# Molecular Recognition at the Surface of MoaD: A Minibinder Case Study

The target is the molybdenum cofactor biosynthesis protein MoaD from Desulfurella.

Target sequence: MIIRFYSTLREKVGKSVEINKDQVDIKSLIELLGIKDYIVDNNNLVIGTMILVNGKNILHINGLGTIVKNNDSVDFFPPAAGG

Starting binder sequence: DKKVIKKLIKILKKALKKLKKGKDFEKIVKNSYKEAMAVSKSKKIKKLYAKFFKGSEEMIEFYKKNGGKISKEDVIEYLKIHIKILLKILEALL

A model of the two together, with the target as the first chain:
């Protein structure tokens, strides 16, 4: 799966990473990537965070429980003022 | 300066109102940024706006490169949420 990072996340963890897993949910992926502290608060996404799986907002799929497969693209847009 | 903050709040509320119509979101965001830079003299306030508009520009560029995959509605919602967050920050400075 191809993971892309934007804005303040890009500065902290880089532009992208490739991960080879058959599947993973978004919550587990956030933990694996080490980005939880930037975009999650009390088990919820920080307001203004948008996460896209193949361009579709996870809030229209299954939220943090959304399943990502090995051939998917994931884009992490953190809060714009996430400093 | 509270007068400048009030002007900035008006600019953002105007942009938010226009975004609810769902048309020309790139132009709305760019014009809002130009207006804000023209009235702001504070380096701190300019930096705050720049951070907010950087995220907005990246979302707009993503939409332009991937227009068939991300919906226009999701782009507009992202932009609106970030304007609302910036409004809350500015209102707290009054």
């Amino acid at each position: 799966m191809i993971i892309r990072f934007y804005s303040t996340l890009r500065e902290k963890v880089g532009k992208s990473v490739e991960i080879n897993k058959d599947q993973v949910d978004i919550k587990s992926l956030i933990e694996l990537l080490g980005i939880k502290d930037y975009i999650v608060d009390n088990n919820n996404l920080v307001i203004g965070t948008m996460i896209l799986v193949n361009g579709k907002n996870i809030l229209h799929i299954n939220g943090l429980g959304t399943i990502v497969k090995n051939n998917d693209s994931v884009d992490f847009f953190p809060p714009a003022a996430g400093g | 300066d509270k007068k400048v903050i009030k002007k900035l709040i008006k600019i953002l509320k105007k942009a938010l109102k226009k975004l609810k119509k769902g048309k020309d979101f790139e132009k709305i965001v760019k014009n809002s940024y130009k207006e804000a830079m023209a009235v702001s003299k504070s380096k701190k306030i300019k930096k705050l706006y720049a951070k907010f508009f950087k995220g907005s520009e990246e979302m707009i560029e993503f939409y332009k490169k991937n227009g068939g995959k991300i919906s226009k509605e999701d782009v507009i919602e992202y932009l609106k949420i970030h304007i609302k967050i910036l409004l809350k920050i500015l209102e707290a400075l009054l």

Every structure and every verdict on binding below comes from computation; nothing here was measured in a laboratory.

## E to L at position 58, M to V at position 59 and Y to V at position 78

As long as E to L at position 58, M to V at position 59 and Y to V at position 78 are included, the binder is predicted to underperform the running best, here the starting design, by a wide margin. In that design, E58 on helix 3 lies against the target's Y6 and its side chain hydrogen-bonds to the backbone of S7. Its neighbor M59 covers the target's F77. Y78, on helix 4, rests on the target's M50 and F77 and hydrogen-bonds to the backbone of P78. With the three mutations, the model no longer settles on a dependable placement. A likely reason is that leucine and valine side chains cannot form the hydrogen bonds that E58 and Y78 supply, though the trio cannot be untangled. The starting design remains the running best.

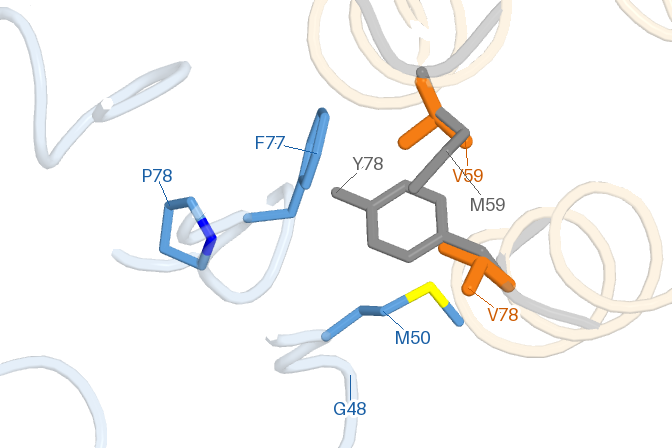
Y to V at position 78 and M to V at position 59, laid onto the earlier pose, with the old side chains gray, the new ones orange, and the target's G48, M50, F77 and P78 blue. Throughout, dashed lines are the polar contacts of just the one model drawn; the text goes by what most predictions agree on, which may be fewer bonds.

## I to Y at position 70

With I to Y at position 70, the binder is expected to bind less tightly. I70 sits in the loop between helices 3 and 4, against the target's L52. The tyrosine leaves L52 and lies on the target's N54 and G55 instead. Elsewhere, the binder's M59 gains a contact with the target's M50, while E58 loses its packing against Y6. Tyrosine is larger and more polar than isoleucine, which probably suits the greasy spot at L52 less well. The mutation is set aside, and isoleucine stays.

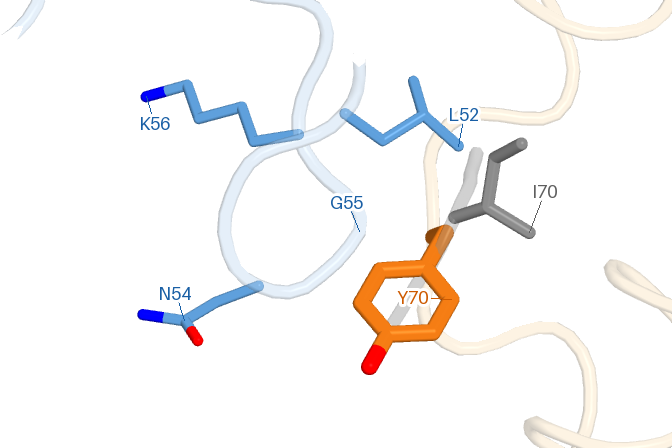
I to Y at position 70, shown with the target's L52, N54, G55 and K56.

## E to N at position 61

Should E to N at position 61 be adopted, the target will, by prediction, be held about equally tightly. This helix 3 residue has no steady contact with the target as glutamate, and none as asparagine. Losing a negative charge here seems to matter little, plausibly because nothing on the target is close enough to respond to it. The running best keeps E61.

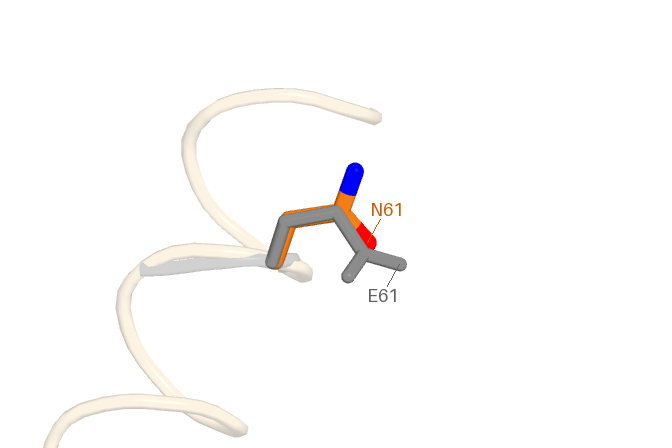
E to N at position 61, where no target residue is close enough to be drawn.

## F to H at position 53, E to D at position 58 and H to Q at position 82

Consequence of F to H at position 53, E to D at position 58 and H to Q at position 82: strengthened binding, by prediction. On helix 3, position 53 has no steady target contact before or after. D58, one carbon shorter than glutamate, still lies against the target's Y6 and still hydrogen-bonds to the backbone of S7. On helix 4, H82 hydrogen-bonds to the backbone of G48 and A80 and packs against G48, P79 and A80; Q82 keeps only the hydrogen bond to G48. The contacts therefore do not explain the gain, and it cannot be assigned to any one mutation. All three are carried forward in the new running best.

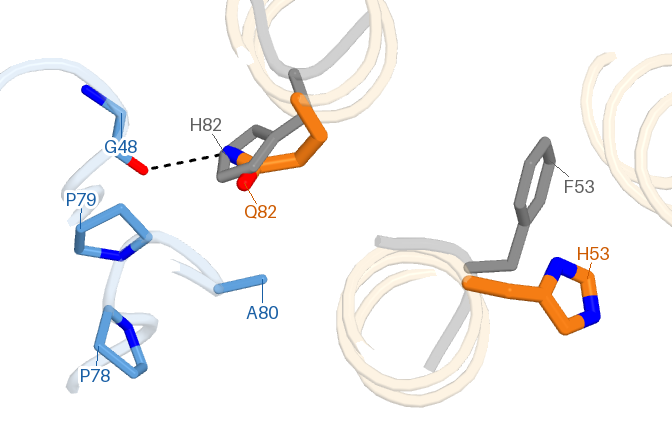
H to Q at position 82 and F to H at position 53, shown with the target's G48, P78, P79 and A80.

## E to L at position 77

As long as E to L at position 77 is included, the binder is predicted to outbind the running best. E77, on helix 4, only grazes the target's N57, whereas L77 packs against M50. Nearby, the binder's D74 gains both packing and a hydrogen bond with N57. Because this mutation stands alone, the predicted gain belongs to it. The probable cause is simple: a nonpolar leucine suits the nonpolar side chain of M50 better than a charged glutamate does. L77 joins the running best.

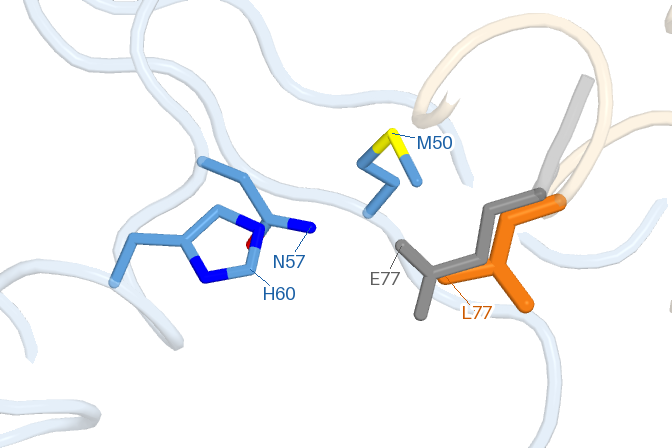
E to L at position 77, shown with the target's M50, N57 and H60.

## F to R at position 62

With F to R at position 62, the binder is expected to bind about as tightly. F62, on helix 3, packs against the target's L52, D75 and F77. The arginine gives up L52 but reaches R4 and Y6, hydrogen-bonds to Y6 and forms a salt bridge with D75. It also brings its positive charge close to that of R4. The attraction to D75 may be offset by this repulsion and by the lost greasy contact. F62 stays in the running best for now.

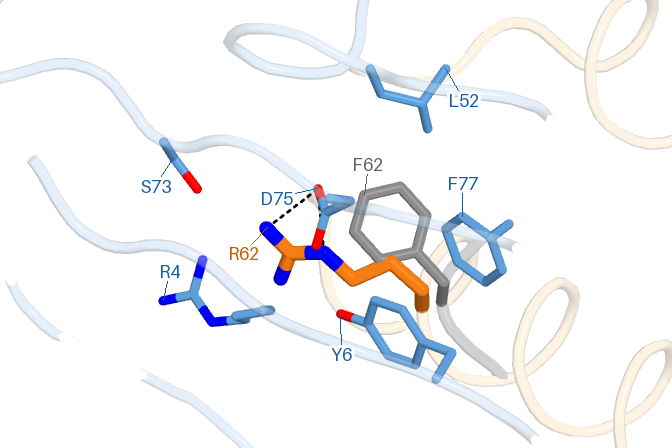
F to R at position 62, shown with the target's R4, Y6, L52, S73, D75 and F77.

## L to M at position 93

Should L to M at position 93 be adopted, the target is predicted to be held about equally tightly. The residue lies near the end of helix 4, with no steady target contact as either leucine or methionine. Exchanging one nonpolar side chain for another away from the interface would be expected to change little. L93 is retained.

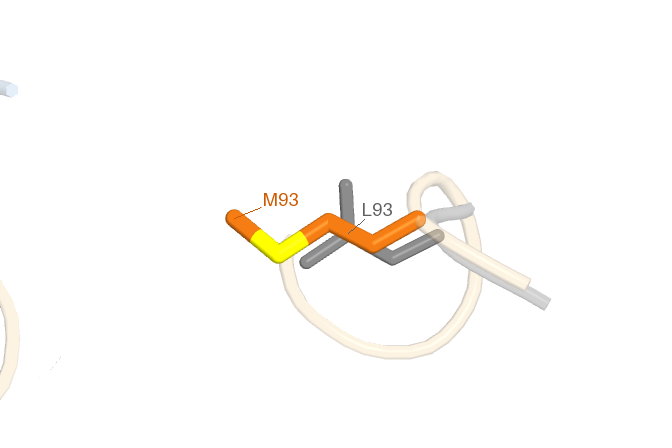
L to M at position 93, where no target residue is close enough to be drawn.

## K to A at position 51, M to R at position 59 and K to S at position 69

Consequence of K to A at position 51, M to R at position 59 and K to S at position 69: severely weakened binding, by prediction. K51, on helix 3, brushes the target's S7 and A80, and K69, in the loop, brushes N54 and G55. M59 makes the fuller contact, lying on F77. The altered binder has no reliable modelled placement. Putting a charged arginine where methionine met an aromatic ring is a plausible cause, but the other two mutations may share the blame. None is kept.

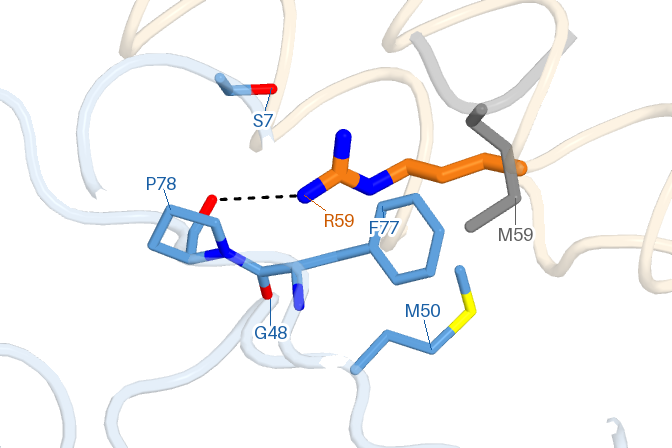
M to R at position 59, shown with the target's S7, G48, M50, F77 and P78.

## F to M at position 62, L to Y at position 77 and Y to F at position 78

As long as F to M at position 62, L to Y at position 77 and Y to F at position 78 are included, the binder is predicted to fall far behind the running best. M62 keeps the contacts with the target's L52, D75 and F77 and adds Y6. Y77, however, loses the packing on M50 that L77 provided, and D74 loses its own contact with M50. F78 still covers M50 and F77, but without a hydroxyl it cannot hydrogen-bond to the backbone of P78. The losses on helix 4 probably outweigh the gain at position 62, though their separate shares are unknown. The running best is unchanged.

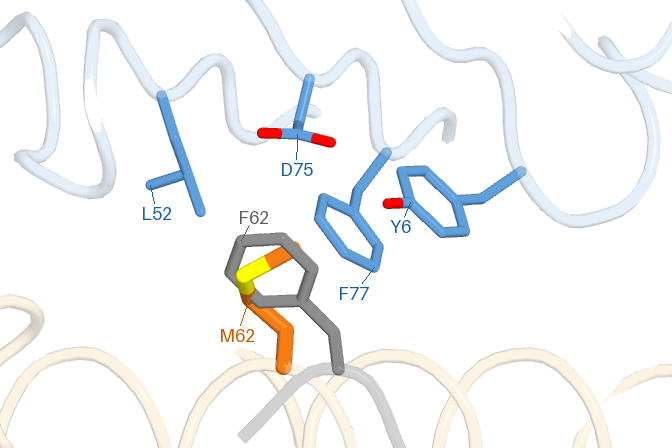
F to M at position 62, shown with the target's Y6, L52, D75 and F77.

## K to H at position 3

With K to H at position 3, the binder is expected to bind about as tightly. The residue belongs to helix 1 and has no steady contact with the target in either form. Its distance from the interface probably makes its chemistry unimportant for recognition. K3 stays.

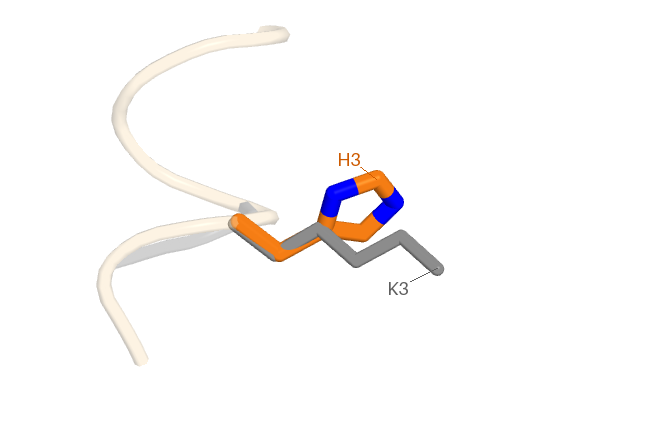
K to H at position 3, where no target residue is close enough to be drawn.

## L to Y at position 12, G to A at position 55 and F to R at position 62

Should L to Y at position 12, G to A at position 55 and F to R at position 62 be adopted, the target will, by prediction, be held more tightly. Position 12, on helix 1, has no steady target contact before or after. On helix 3, G55 only skims the target's S7, while A55 packs against A80. R62 again pairs with D75 and touches R4, Y6 and F77, and the binder's I70 now reaches G55 of the target as well as L52. On this same background, arginine at 62 alone left binding about level, so the gain seems to need at least one of the other two mutations. The small nonpolar contact between A55 and A80 is a reasonable candidate for the cause, not a proven one. All three mutations enter the running best.

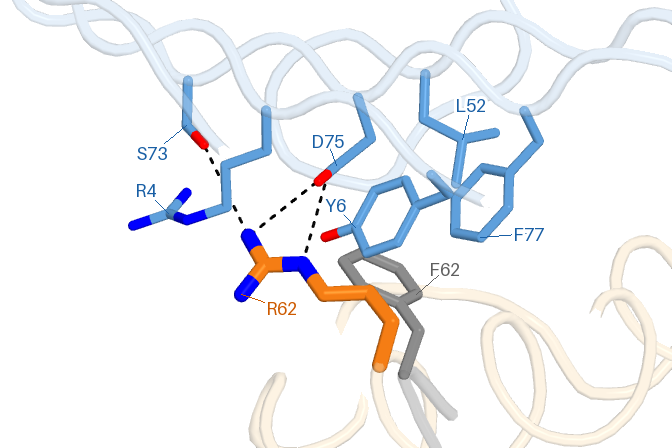
F to R at position 62, shown with the target's R4, Y6, L52, S73, D75 and F77.

## F to M at position 52, L to T at position 77 and I to F at position 89

Consequence of F to M at position 52, L to T at position 77 and I to F at position 89: weakened binding, by prediction. F52, on helix 3, packs against the target's A80 and A81; M52 merely skims A80, and the neighboring A55 loses A80 too. On helix 4, T77 still touches M50, and F89 loses the faint contact that I89 had with A81. The thinner cover over the two alanines probably contributes, but the mutations were not separated. F52, L77 and I89 remain.

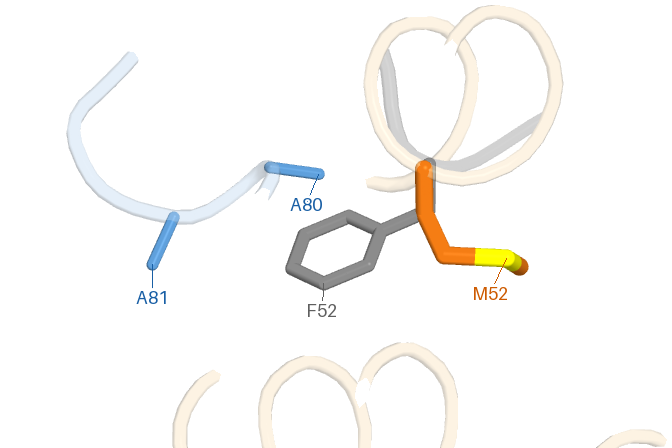
F to M at position 52, shown with the target's A80 and A81.

## D to G at position 58, N to S at position 66 and I to V at position 70

As long as D to G at position 58, N to S at position 66 and I to V at position 70 are included, the binder is predicted to underperform the running best by a wide margin. D58 holds the backbone of S7 and lies on Y6, I70 packs on the target's L52 and G55, and N66 has only a faint contact with G55. The modelled placement becomes unreliable. Glycine has no side chain with which to hold S7, a probable contributor alongside the trimmed residue at 70. The candidate is not carried forward.

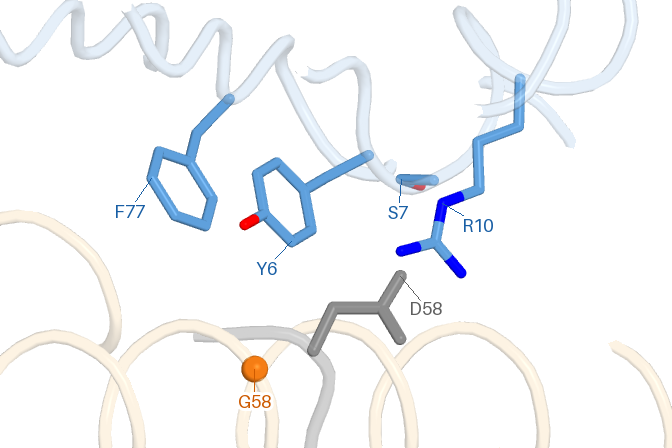
D to G at position 58, shown with the target's Y6, S7, R10 and F77.

## K to R at position 51, I to V at position 70 and Q to K at position 82

With K to R at position 51, I to V at position 70 and Q to K at position 82, the binder is expected to bind far less tightly. K51 packs on the target's A80, I70 on L52 and G55, and the side chain of Q82 hydrogen-bonds to the backbone of G48 and A80. No trustworthy placement survives the changes. Arginine preserves the charge at 51, so the new charge at 82 or the smaller side chain at 70 seems a likelier source of trouble. The running best keeps all three original residues.

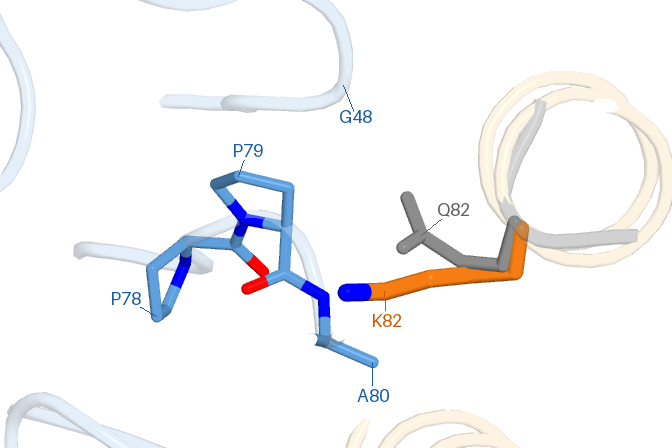
Q to K at position 82, laid onto the earlier pose, with the target's G48, P78, P79 and A80.

## M to K at position 59, Y to Q at position 78 and I to K at position 81

Should M to K at position 59, Y to Q at position 78 and I to K at position 81 be adopted, the target is predicted to be held much more weakly. M59 and Y78 both cover F77, Y78 also touches M50 and hydrogen-bonds to the backbone of P78, and I81 lightly meets I47 and G48. The replacements are all polar or charged, which probably suits this largely nonpolar patch poorly. The model loses its firm placement, and the mutations are dropped.

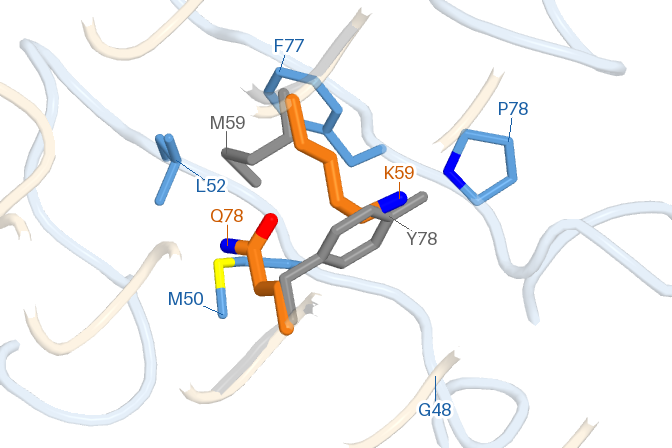
Y to Q at position 78 and M to K at position 59, laid onto the earlier pose, with the target's G48, M50, L52, F77 and P78.

## K to D at position 69, D to L at position 74 and I to W at position 89

Consequence of K to D at position 69, D to L at position 74 and I to W at position 89: severely weakened binding, by prediction. D74, on helix 4, packs on the target's M50 and N57 and hydrogen-bonds to N57. K69 and I89 make only marginal contacts, with N54 and G55 and with A81 respectively. The pose is no longer dependable. Leucine cannot replace the hydrogen bond to N57, which may be the main loss, but the reversed charge at 69 and the bulk at 89 cannot be excluded. D74 and its two companions stay as they were.

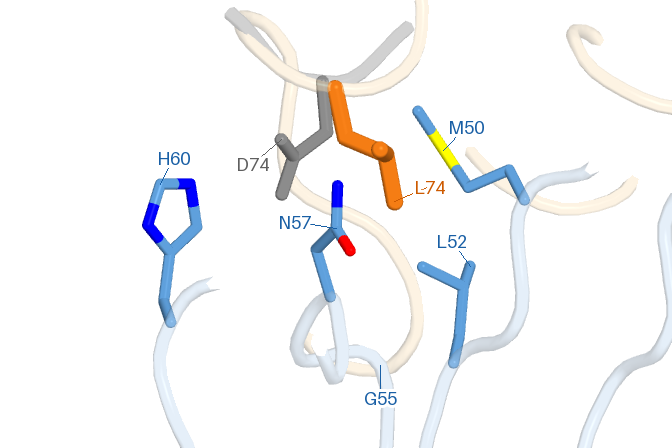
D to L at position 74, laid onto the earlier pose, with the target's M50, L52, G55, N57 and H60.

## K to L at position 51, R to Q at position 62 and I to L at position 81

As long as K to L at position 51, R to Q at position 62 and I to L at position 81 are included, the binder is predicted to track the running best closely. L51 packs on the target's A80 just as K51 does, and L81 makes a fuller contact with G48 than I81. Q62 loses the salt bridge with D75 but also the like charge near R4; it still packs on Y6 and F77 and hydrogen-bonds to Y6. These gains and losses plausibly cancel. The running best is left as it is.

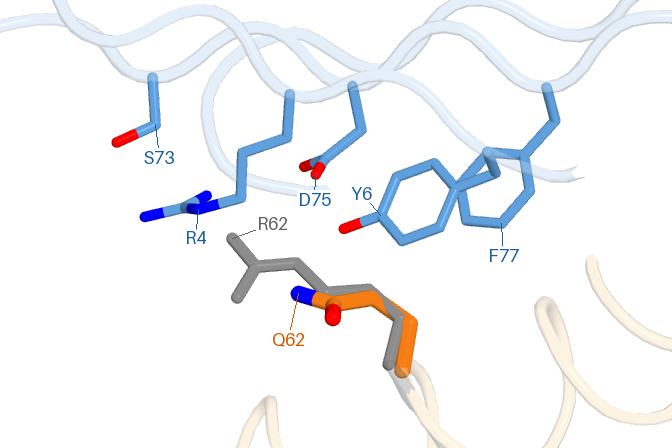
R to Q at position 62, shown with the target's R4, Y6, S73, D75 and F77.

## F to N at position 52, D to V at position 58 and Q to V at position 82

With F to N at position 52, D to V at position 58 and Q to V at position 82, the binder is expected to bind far less tightly. F52 covers the target's A80 and A81, D58 holds the backbone of S7, and Q82 holds the backbone of G48 and A80. The model finds no secure placement for the altered binder. Valine can form neither side-chain hydrogen bond, and asparagine is a poor match for two alanines, so all three mutations may contribute. None is adopted.

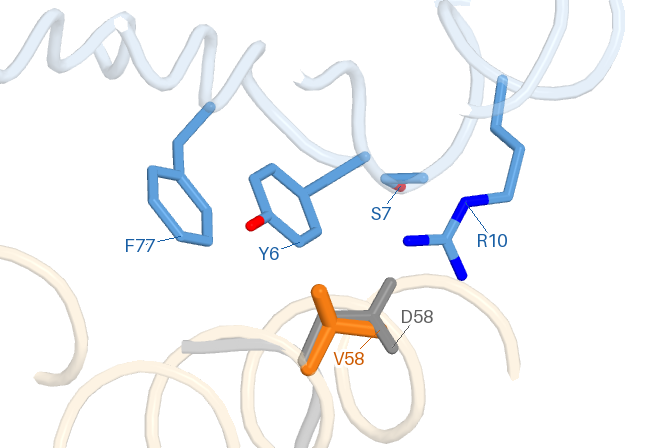
D to V at position 58, laid onto the earlier pose, with the target's Y6, S7, R10 and F77.

## The final design

The best design overall is the candidate that brought in Y12, A55 and R62. It also carries H53, D58, Q82 and L77 from the earlier steps, and it is predicted to bind far better than the starting design.

Final binder sequence: DKKVIKKLIKIYKKALKKLKKGKDFEKIVKNSYKEAMAVSKSKKIKKLYAKFHKASEDMIERYKKNGGKISKEDVILYLKIQIKILLKILEALL

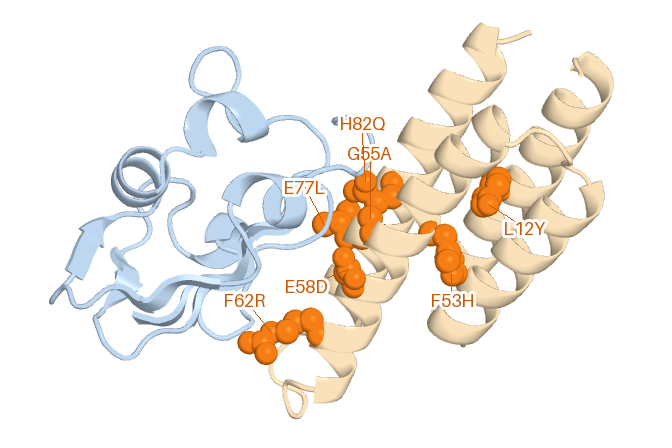
The whole final complex, with the target pale blue, the binder pale orange, and the side chains that differ from the start shown as orange spheres.

## What this target wants from a binder

The predictions favor a binder that lays helices 3 and 4 across the target, covering its nonpolar side chains while holding its exposed backbone with a few polar groups.

On helix 4, position 77 gives the clearest lesson: leucine against M50 improves on glutamate by itself. Tyrosine and threonine there appear only in weaker combinations. Position 78 favors tyrosine, which both covers M50 and F77 and hydrogen-bonds to the backbone of P78. Valine, phenylalanine and glutamine each lack part of that pairing, and each belongs to a much weaker candidate. Aspartate at 74 suits N57, and a neutral polar side chain at 82, histidine or glutamine, suits the backbone of G48 and A80.

On helix 3, position 58 favors an acidic side chain that can hold the backbone of S7 beside Y6. Methionine at 59 suits F77; valine, arginine and lysine all occur in much weaker candidates. Phenylalanine at 52 and alanine at 55 offer nonpolar cover for A80 and A81. Position 62 is more forgiving: arginine does about as well as phenylalanine when tested alone, and glutamine is tolerated in company. In the connecting loop, isoleucine at 70 suits L52. Tyrosine is worse there on its own, and valine is found only in failing combinations.

The things to avoid are charge at positions 59 and 82, loss of the hydrogen-bonding side chains at 58, 74 and 78, and polar replacements where F52 covers the alanines. Most of these warnings rest on mutations made together, so they are sound starting points rather than settled rules. Positions 3, 61 and 93, which lie out of steady contact, appear free to vary, at least for the single changes tried.